Student: The target is the Microcin J25-processing protein McjB C-terminal domain-containing protein, from Bacillales.
Target sequence: MVLILQKVKTLVSLDSRKRKMLNEAFFYLAWARILKIIPFKKLAPSLGIQMEETTLENIRENRETLQNVSDVIHIMSIYTFWESQCLVKAIAGMKMLQKRRIESTLYFGTAKDEEGKMIAHAWLRSGAFYVTGVEGMEKFTVVTKFANRIIDKEIRGNNDENQ
Starting binder: MDESEEEELQQAIVYAIFLLHDLDDLERAAKGGNEPLQKYLDKVQDIGSRYLEYLIERRQEEQRRRRQ

Predicted structure:
């Protein structure tokens, strides 16, 4: 109880923009857990184009946003009981970036533990910045990936020649 | 294997990865409590791990076949 109250006080002391992003991170972390229940055929398009990657080139304008998304996902995952689920963090981060029209690549990798059992890890990259799941990712072999690219439907919908 | 079967194999791999993540959470939640449940979760985790390995090997074999 006391530890929870101290964590709440810390969250409230953050600036207003960070607090709004923290609320958003909570929503997307919860939503990412719900998305895992949906049949994969419905889920996969929302993750992006399978087995493709987005650019490794940094976009300077994105740097602060990438850092903020990484920070708020990390902070909020500590306050939830599924902080060990790198998959949920990676999906939530991807959704937050997509809302901000920032493309990203979601990676799923595997490795073997000390007992020889296959274990999985998920992480998120945008440009050369690893937004979530960077710790330990080098131990894992990429098995599948999704390129979440930004499609500008507003431009297509407004063009008289593009129906 | 055609592109539809390839797509289904890719989907199965992602589902197996999701399953392993959920099983990992369930094992963590079961620690320090229900021993019969922990035994069942260990078995399911092992089966899931082997299934994912099989799916990955199947995909690699199909990719080699298509390059020939």
């Amino acid at each position: 109880m006391v530890l929870i109250l101290q964590k709440v006080k810390t969250l409230v002391s953050l600036d207003s923009r960070k607090r709004k992003m923290l609320n958003e991170a909570f929503f997307y972390l919860a939503w990412a857990r719900i998305l895992k229940i949906i049949p994969f055929k419905k889920l996969a398009p929302s993750l992006g184009i399978q087995m493709e990657e987005t650019t490794l080139e940094n976009i300077r304008e994105n740097r602060e946003t990438l850092q903020n998304v990484s920070d708020v996902i990390h902070i909020m995952s500590i306050y939830t009981f599924w902080e060990s689920q790198c998959l949920v963090k990676a999906i939530a981060g991807m959704k937050m970036l997509q809302k901000r029209r920032i493309e990203s690549t979601l990676y799923f990798g595997t490795a073997k533990d000390e007992e020889g059992k296959m274990i999985a890890h998920a992480w998120l990259r945008s440009g050369a910045f690893y937004v979530t799941g960077v710790e330990g990712m080098e131990k894992f072999t990429v098995v599948t990936k999704f390129a979440n690219r930004i499609i500008d439907k507003e431009i297509r919908g407004n063009n008289d020649e593009n129906q | 294997m055609d592109e539809s079967e390839e797509e289904e194999l890719q989907q199965a791999i992602v589902y197996a990865i999701f399953l392993l993540h959920d099983l990992d959470d369930l094992e963590r939640a079961a620690k320090g409590g229900n021993e019969p449940l922990q035994k069942y979760l260990d078995k399911v985790q092992d089966i899931g791990s082997r299934y994912l390995e099989y799916l990955i090997e199947r995909r690699q074999e199909e990719q080699r076949r298509r390059r020939q």

Tutor: The structures are computed models, and each verdict on binding is a prediction drawn from a score of the modelled interface, not a measurement.

Student: The first design is p.Gln11Glu/p.His21Val, both in the binder's helix 1. What happens?

Tutor: In the template, Gln11 packs on the target's Phe40, and His21 on its Leu87 and Ala120. The double mutant is superior by the score and becomes the new template. Glu11 now touches target Phe40 and Lys41, while Val21 rests on Gln85 and Ala120. An apolar side chain probably suits position 21 better than His, though the pair doesn't separate the two effects.

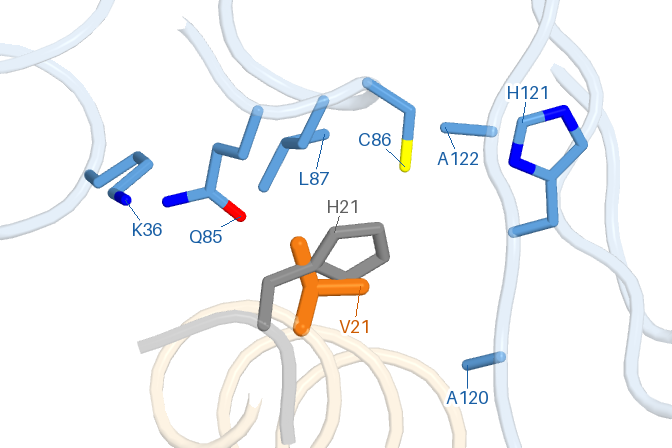
Binder p.His21Val, with the old side chain in gray, the new one in orange and target residues Lys36, Gln85, Cys86, Leu87, Ala120, His121 and Ala122 in blue. The close-ups each come from a single predicted structure, whose polar contacts are dashed; the text goes by what most predictions agree on, which may be fewer bonds.

Student: Next is p.Asp25Glu/p.Glu53Phe. Asp25 is in helix 1 and Glu53 in helix 2.

Tutor: Asp25 packs on target Gln85; Glu53 forms a salt bridge with target Lys112 and packs on Met118. The calculation puts this design level with the template, which stays. Glu25 gains a salt bridge with target Arg33 and a hydrogen bond to Gln85, whereas Phe53 keeps Met118 but gives up the Lys112 bridge. One charge pair gained and one lost may roughly cancel.

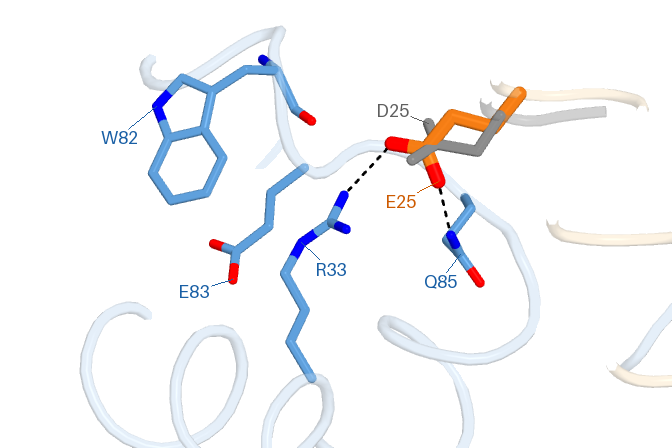
Binder p.Asp25Glu beside target residues Arg33, Trp82, Glu83 and Gln85.

Student: What about p.Ile17Glu/p.Gln45Asn?

Tutor: Ile17, in helix 1, packs on target Phe108 and Val143; Gln45, in helix 2, packs on Lys117. The design scores far below the template and is dropped. The model no longer places the binder reliably, so there are no new contacts to interpret. Putting a charge where Ile17 met apolar residues is a likely cost, but Gln45Asn came with it.

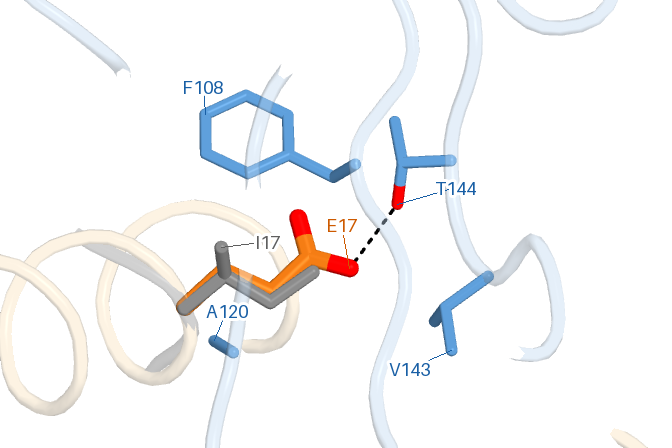
Binder p.Ile17Glu near target residues Phe108, Ala120, Val143 and Thr144.

Student: And p.Asp22Gln/p.Ser49Asn, one mutation in each helix?

Tutor: Asp22 has a salt bridge with target Lys36 and a hydrogen bond to Gln85, while Ser49 packs on Met118. This design is strongly disfavored by the calculation, so the template stands. Again the predicted placement can't be trusted. Gln is neutral and cannot replace the charge pairing with Lys36, which may contribute; the share due to Asn49 is unknown.

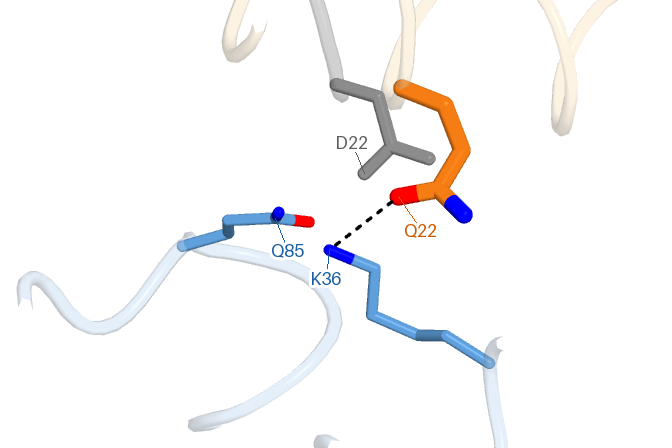
Binder p.Asp22Gln beside target residues Lys36 and Gln85.

Student: Then p.Gln10Arg/p.Arg59Glu, again split between helices 1 and 2?

Tutor: Gln10 only grazes target Gln50, Met51 and Thr144. Arg59 does more: its side chain hydrogen-bonds to the backbone of Val143 and packs there. The double mutant is expected to be a much weaker binder and is set aside. With no dependable pose, the contacts can't explain why. Reversing the charge at 59 is a drastic change, but its effect isn't isolated.

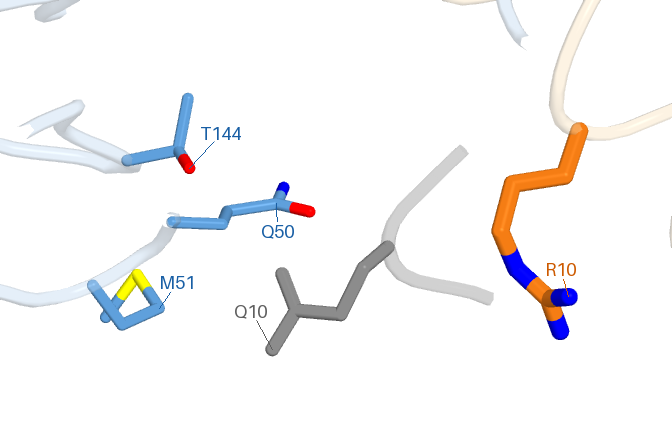
Binder p.Gln10Arg, laid onto the earlier design's pose, near target residues Gln50, Met51 and Thr144.

Student: Now p.Gln10Phe/p.Asp22Phe, both in helix 1.

Tutor: Gln10 still has only those glancing contacts, and Asp22 its salt bridge with target Lys36 and hydrogen bond to Gln85. By the score, the design is inferior by a wide margin; the template is kept. No trustworthy arrangement emerges here either. Phe22 has no charge to offer Lys36, a plausible part of the loss.

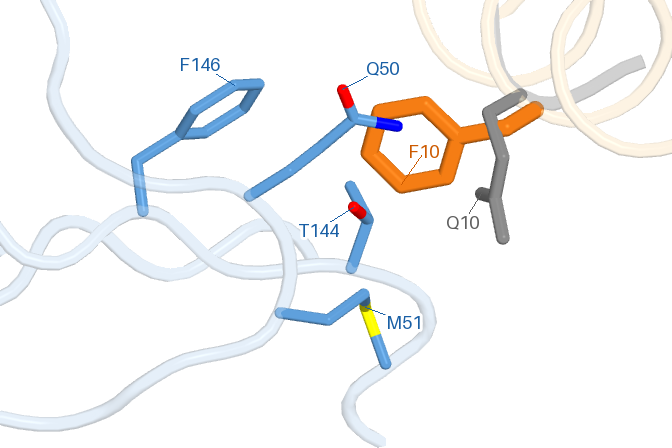
Binder p.Gln10Phe near target residues Gln50, Met51, Thr144 and Phe146.

Student: Back to position 21, with p.Val21Phe alone?

Tutor: Val21 touches target Gln85 and Ala120. The single mutation is favored by the calculation, and the template now carries Phe21. The new ring packs on Cys86, Leu87, Phe108, Ala120, His121 and Ala122, and binder Asp25 gains a salt bridge with Lys36. The larger aromatic side chain probably covers more of this mostly apolar patch.

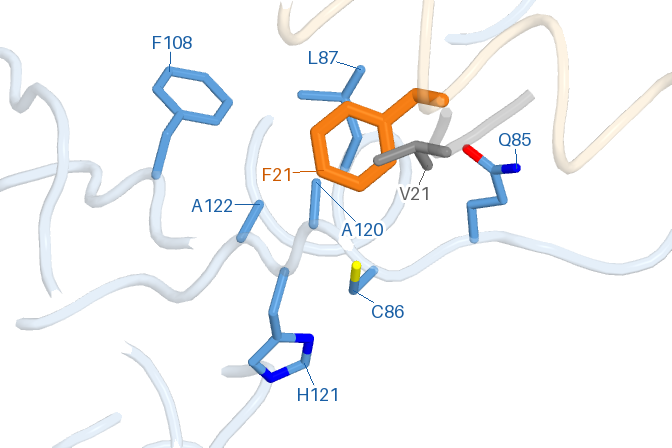
Binder p.Val21Phe among target residues Gln85, Cys86, Leu87, Phe108, Ala120, His121 and Ala122.

Student: Suppose the same position turns polar: p.Gln10Thr/p.Phe21Gln.

Tutor: Gln10 now makes a hydrogen bond to target Gln50 through its own backbone, and Phe21 has the broad packing just described. The design scores below the template and goes no further. Thr10 packs on Gln50 and still bonds to it. Gln21 keeps only Gln85 and a hydrogen bond to the backbone of Ala120. Losing the apolar packing likely hurts, though Thr10 may matter too.

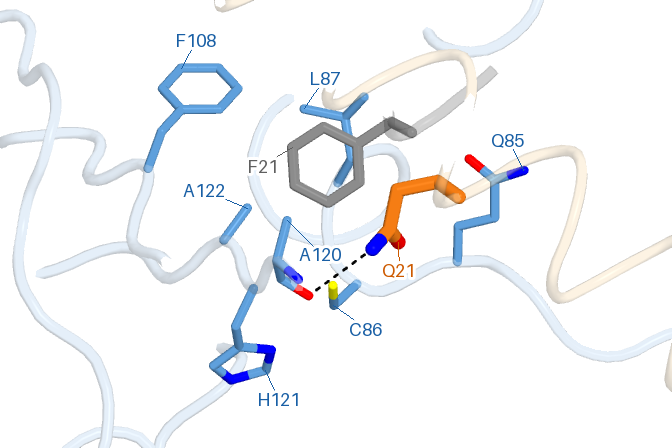
Binder p.Phe21Gln among target residues Gln85, Cys86, Leu87, Phe108, Ala120, His121 and Ala122.

Student: In helix 2, p.Leu52Tyr is tried by itself.

Tutor: Leu52 packs on target Met118. With Tyr there, the design is expected to be a weaker binder, and Leu52 stays. Yet Tyr52 packs on Thr110, Met118 and Val143 and hydrogen-bonds to Thr110. Binder Ile56 loses its packing on Val143, but the contacts as a whole don't explain the drop.

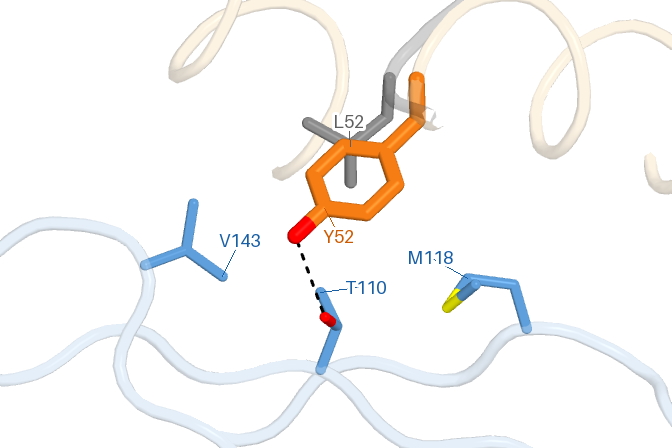
Binder p.Leu52Tyr beside target residues Thr110, Met118 and Val143.

Student: Two neighbors in helix 1 come next: p.Asp24Met/p.Asp25Glu.

Tutor: Asp24 hardly meets target Gln85. Asp25 bridges to Lys36 and both packs on and hydrogen-bonds to Gln85. This pair scores above the template and replaces it. Met24 packs on Ile119 and Ala120; Glu25 keeps the Lys36 bridge but drops Gln85. Trading a barely used acid for an apolar side chain is a likely benefit, though the two mutations aren't separated.

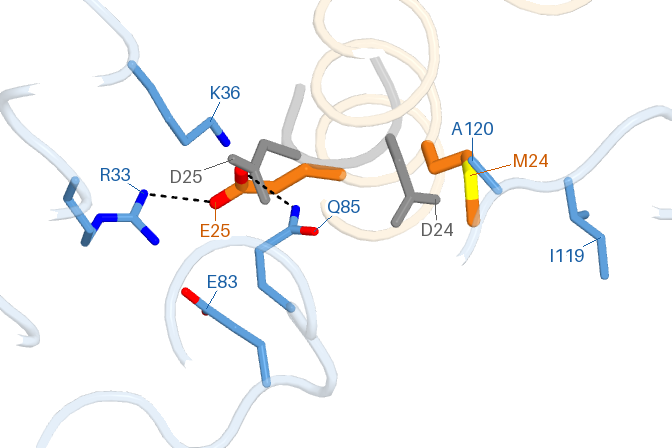
Binder p.Asp24Met and p.Asp25Glu near target residues Arg33, Lys36, Glu83, Gln85, Ile119 and Ala120.

Student: Does helix 1 need its Tyr15? The design is p.Tyr15Val.

Tutor: Tyr15 packs on target Phe40. The score hardly separates the mutant from the template, so Tyr15 is retained. Val15 still packs on Phe40, which may be why little changes. Nearby, binder Val14 picks up Thr144 and Phe21 picks up Gln85.

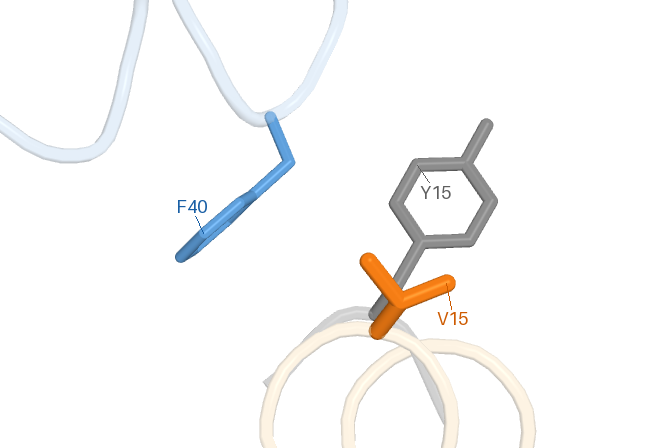
Binder p.Tyr15Val beside target residue Phe40.

Student: What of p.Phe21Leu/p.Leu52His?

Tutor: Phe21 has its wide apolar packing, while Leu52 now lies only at the edge of target Thr110, Met118 and Val143. The calculation disfavors the double mutant heavily, and it isn't adopted. Leu21 packs on just Leu87 and Ala120, with a backbone hydrogen bond to Gln85; His52 packs on all three of its neighbors. The smaller side chain at 21 probably covers too little, but His52 may share the blame.

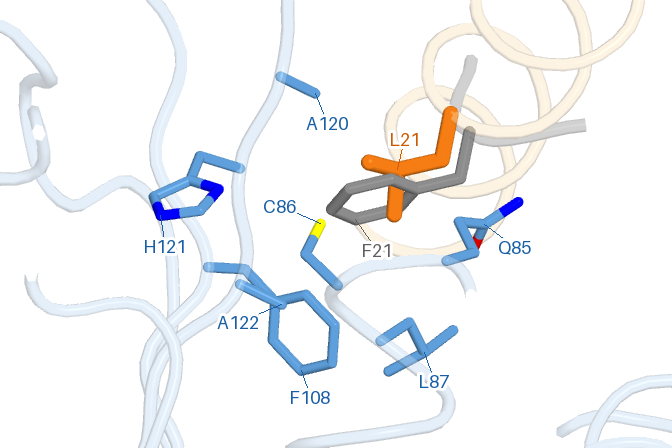
Binder p.Phe21Leu among target residues Gln85, Cys86, Leu87, Phe108, Ala120, His121 and Ala122.

Student: Another helix 1 pair: p.Gln10Ile/p.Phe18Tyr.

Tutor: Gln10 has its backbone hydrogen bond to target Gln50, and Phe18 packs on Leu43, Leu87 and Phe108. The result is a far weaker predicted binder, leaving the template unchanged. Ile10 loses that bond. Tyr18 gains Phe40 but loses Phe108. Its polar hydroxyl may be unwelcome among apolar residues, although the pair doesn't isolate that.

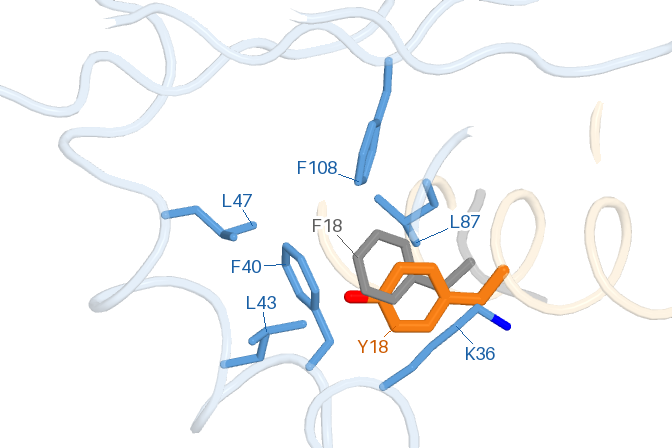
Binder p.Phe18Tyr near target residues Lys36, Phe40, Leu43, Leu47, Leu87 and Phe108.

Student: Position 11 returns with p.Glu11Phe.

Tutor: Glu11 packs on target Phe40. Its replacement earns practically the same score, so Glu11 remains. Phe11 also packs on Phe40, and an unchanged main contact fits an unchanged prediction.

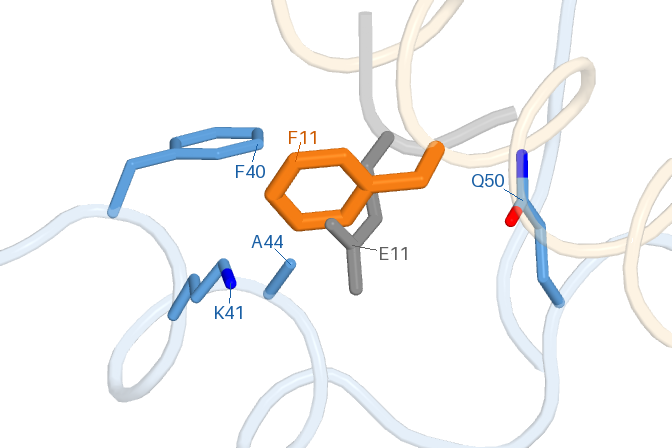
Binder p.Glu11Phe beside target residues Phe40, Lys41, Ala44 and Gln50.

Student: How does p.Val14Gly/p.Phe18Met do?

Tutor: Val14 packs on target Phe40 and Phe146; Phe18 on Leu43, Leu87 and Phe108. The double mutant is superior by the score and is carried forward. Gly14 barely reaches Phe40, while Met18 packs on Phe40, Leu87 and Phe108. Binder Tyr15 now packs on Lys41 and hydrogen-bonds to its backbone. Met18 keeps the contact apolar, which probably helps, but credit can't be divided.

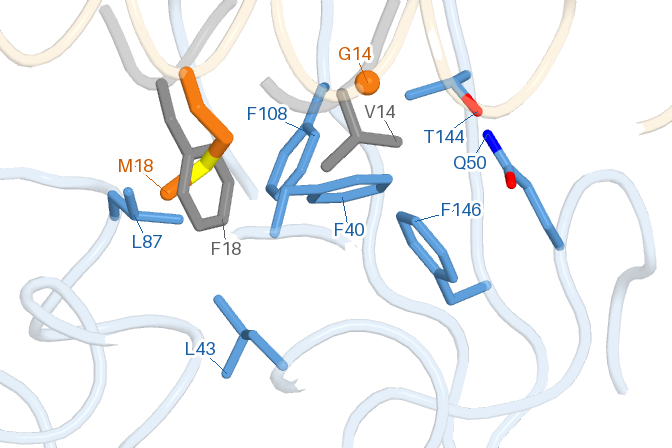
Binder p.Val14Gly and p.Phe18Met near target residues Phe40, Leu43, Gln50, Leu87, Phe108, Thr144 and Phe146.

Student: With that as the template, consider p.Gln10Arg/p.Glu53Arg.

Tutor: Gln10 offers its backbone hydrogen bond to target Gln50, and Glu53 holds Lys112 in a salt bridge while packing on Met118. The design is disfavored by the calculation and rejected. Arg10 keeps the bond and adds packing on Gln50 and Met51, but Arg53 puts a positive charge close to Lys112. That repulsion is the likelier problem.

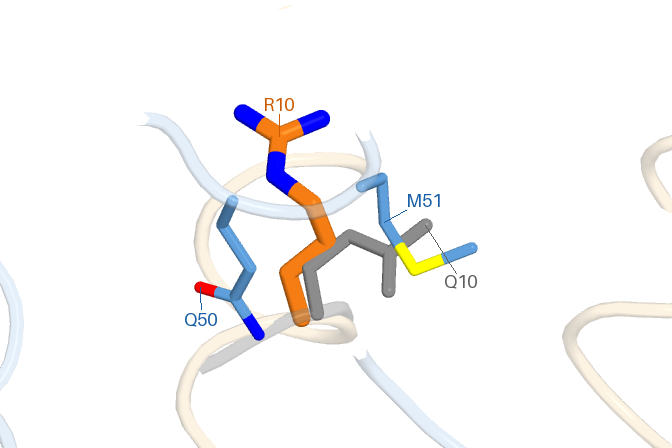
Binder p.Gln10Arg beside target residues Gln50 and Met51.

Student: And p.Asp22Asn/p.Met24Val in helix 1?

Tutor: Asp22 now barely touches target Lys36, while Met24 packs on Ile119 and Ala120. The pair is inferior by the score, so both residues stay. Asn22 remains marginal; Val24 loses both partners and only brushes Met118. The shorter side chain probably reaches too little, though losing the charge at 22 could also count.

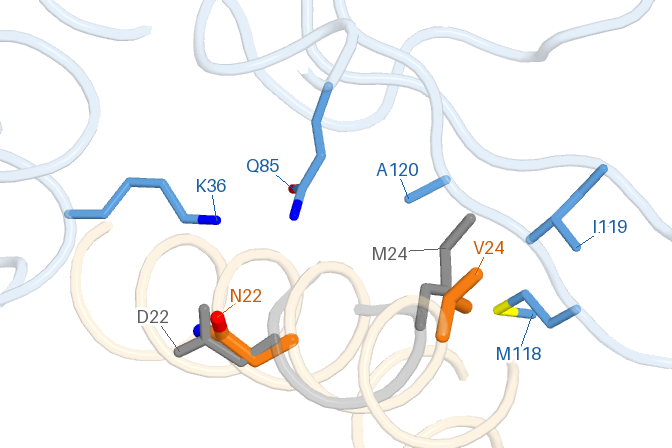
Binder p.Asp22Asn and p.Met24Val near target residues Lys36, Gln85, Met118, Ile119 and Ala120.

Student: Next, p.Glu27Arg/p.Ser49Gly, across the two helices.

Tutor: Glu27 forms a salt bridge with target Lys117, and Ser49 packs on Met118. The design scores on a par with the template and doesn't displace it. Arg27 only skims Glu115 and Lys117, and Gly49 hardly meets Met118. Elsewhere, binder Leu52 gains Met118 and Leu20 gains Ile119, which may compensate.

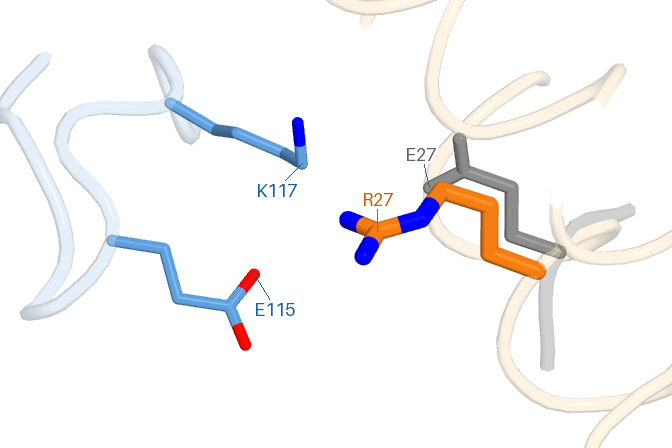
Binder p.Glu27Arg beside target residues Glu115 and Lys117.

Student: What if helix 2 gets two aromatics, p.Ser49Trp/p.Arg59Tyr?

Tutor: Ser49 packs on target Met118, and Arg59 hydrogen-bonds to the backbone of Val143. The double mutant is expected to be a much weaker binder, and the template holds. Trp49 packs on Thr110, Met118, Ile119 and Ala120 and bonds to the backbone of Met118. Tyr59 moves to Met51, losing the Val143 bond. That loss may matter, but Trp49's many contacts don't account for so large a fall.

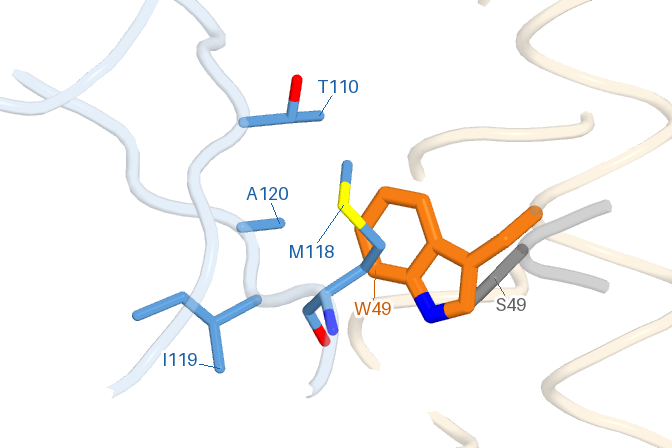
Binder p.Ser49Trp among target residues Thr110, Met118, Ile119 and Ala120.

Student: Which design finishes best?

Tutor: The one that took in p.Val14Gly/p.Phe18Met. It also carries Glu11, Phe21, Met24 and Glu25, and scores far above the starting binder.
Final binder: MDESEEEELQEAIGYAIMLLFDLMELERAAKGGNEPLQKYLDKVQDIGSRYLEYLIERRQEEQRRRRQ

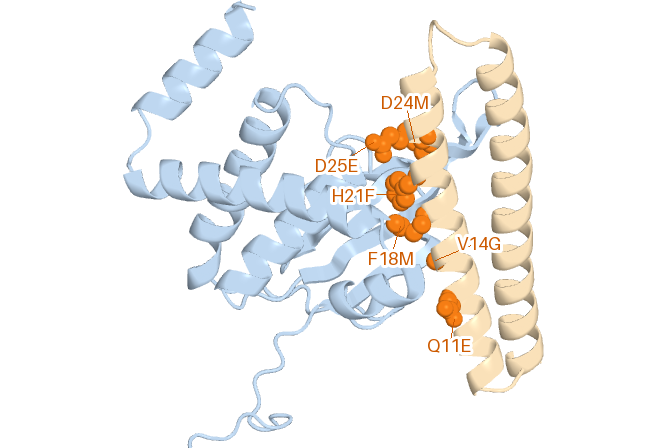
The whole final complex, with the target in pale blue, the binder in pale orange and the side chains that differ from the start as orange spheres.

Student: So what does this target want from a binder?

Tutor: The predictions favor an apolar face on helix 1. Phe21 has the clearest support, since its gain over Val came alone. Ile17, Met18 and Met24 extend that face over target residues such as Phe108, Leu87, Ile119 and Ala120. Polar or shorter replacements there fared worse, though always in pairs.

Around it, the predictions favor charges that match the target's lysines: Glu25 for Lys36 and Glu53 for Lys112. Arg at 53 is best avoided; Phe was tolerated alongside Asp25Glu. Asp22 is worth keeping, as every design that replaced it lost, again with a partner mutation. Glu27 pairs with Lys117 but seems less critical.

On helix 2, Leu52 is preferred to Tyr, and Arg59, which reaches the Val143 backbone, is prudent to keep. Ser49 tolerates Gly in one pair, while Trp appears in a much weaker one. Positions 11 and 15 look forgiving. Above all, extra contacts alone don't guarantee a better prediction, as Tyr52 shows.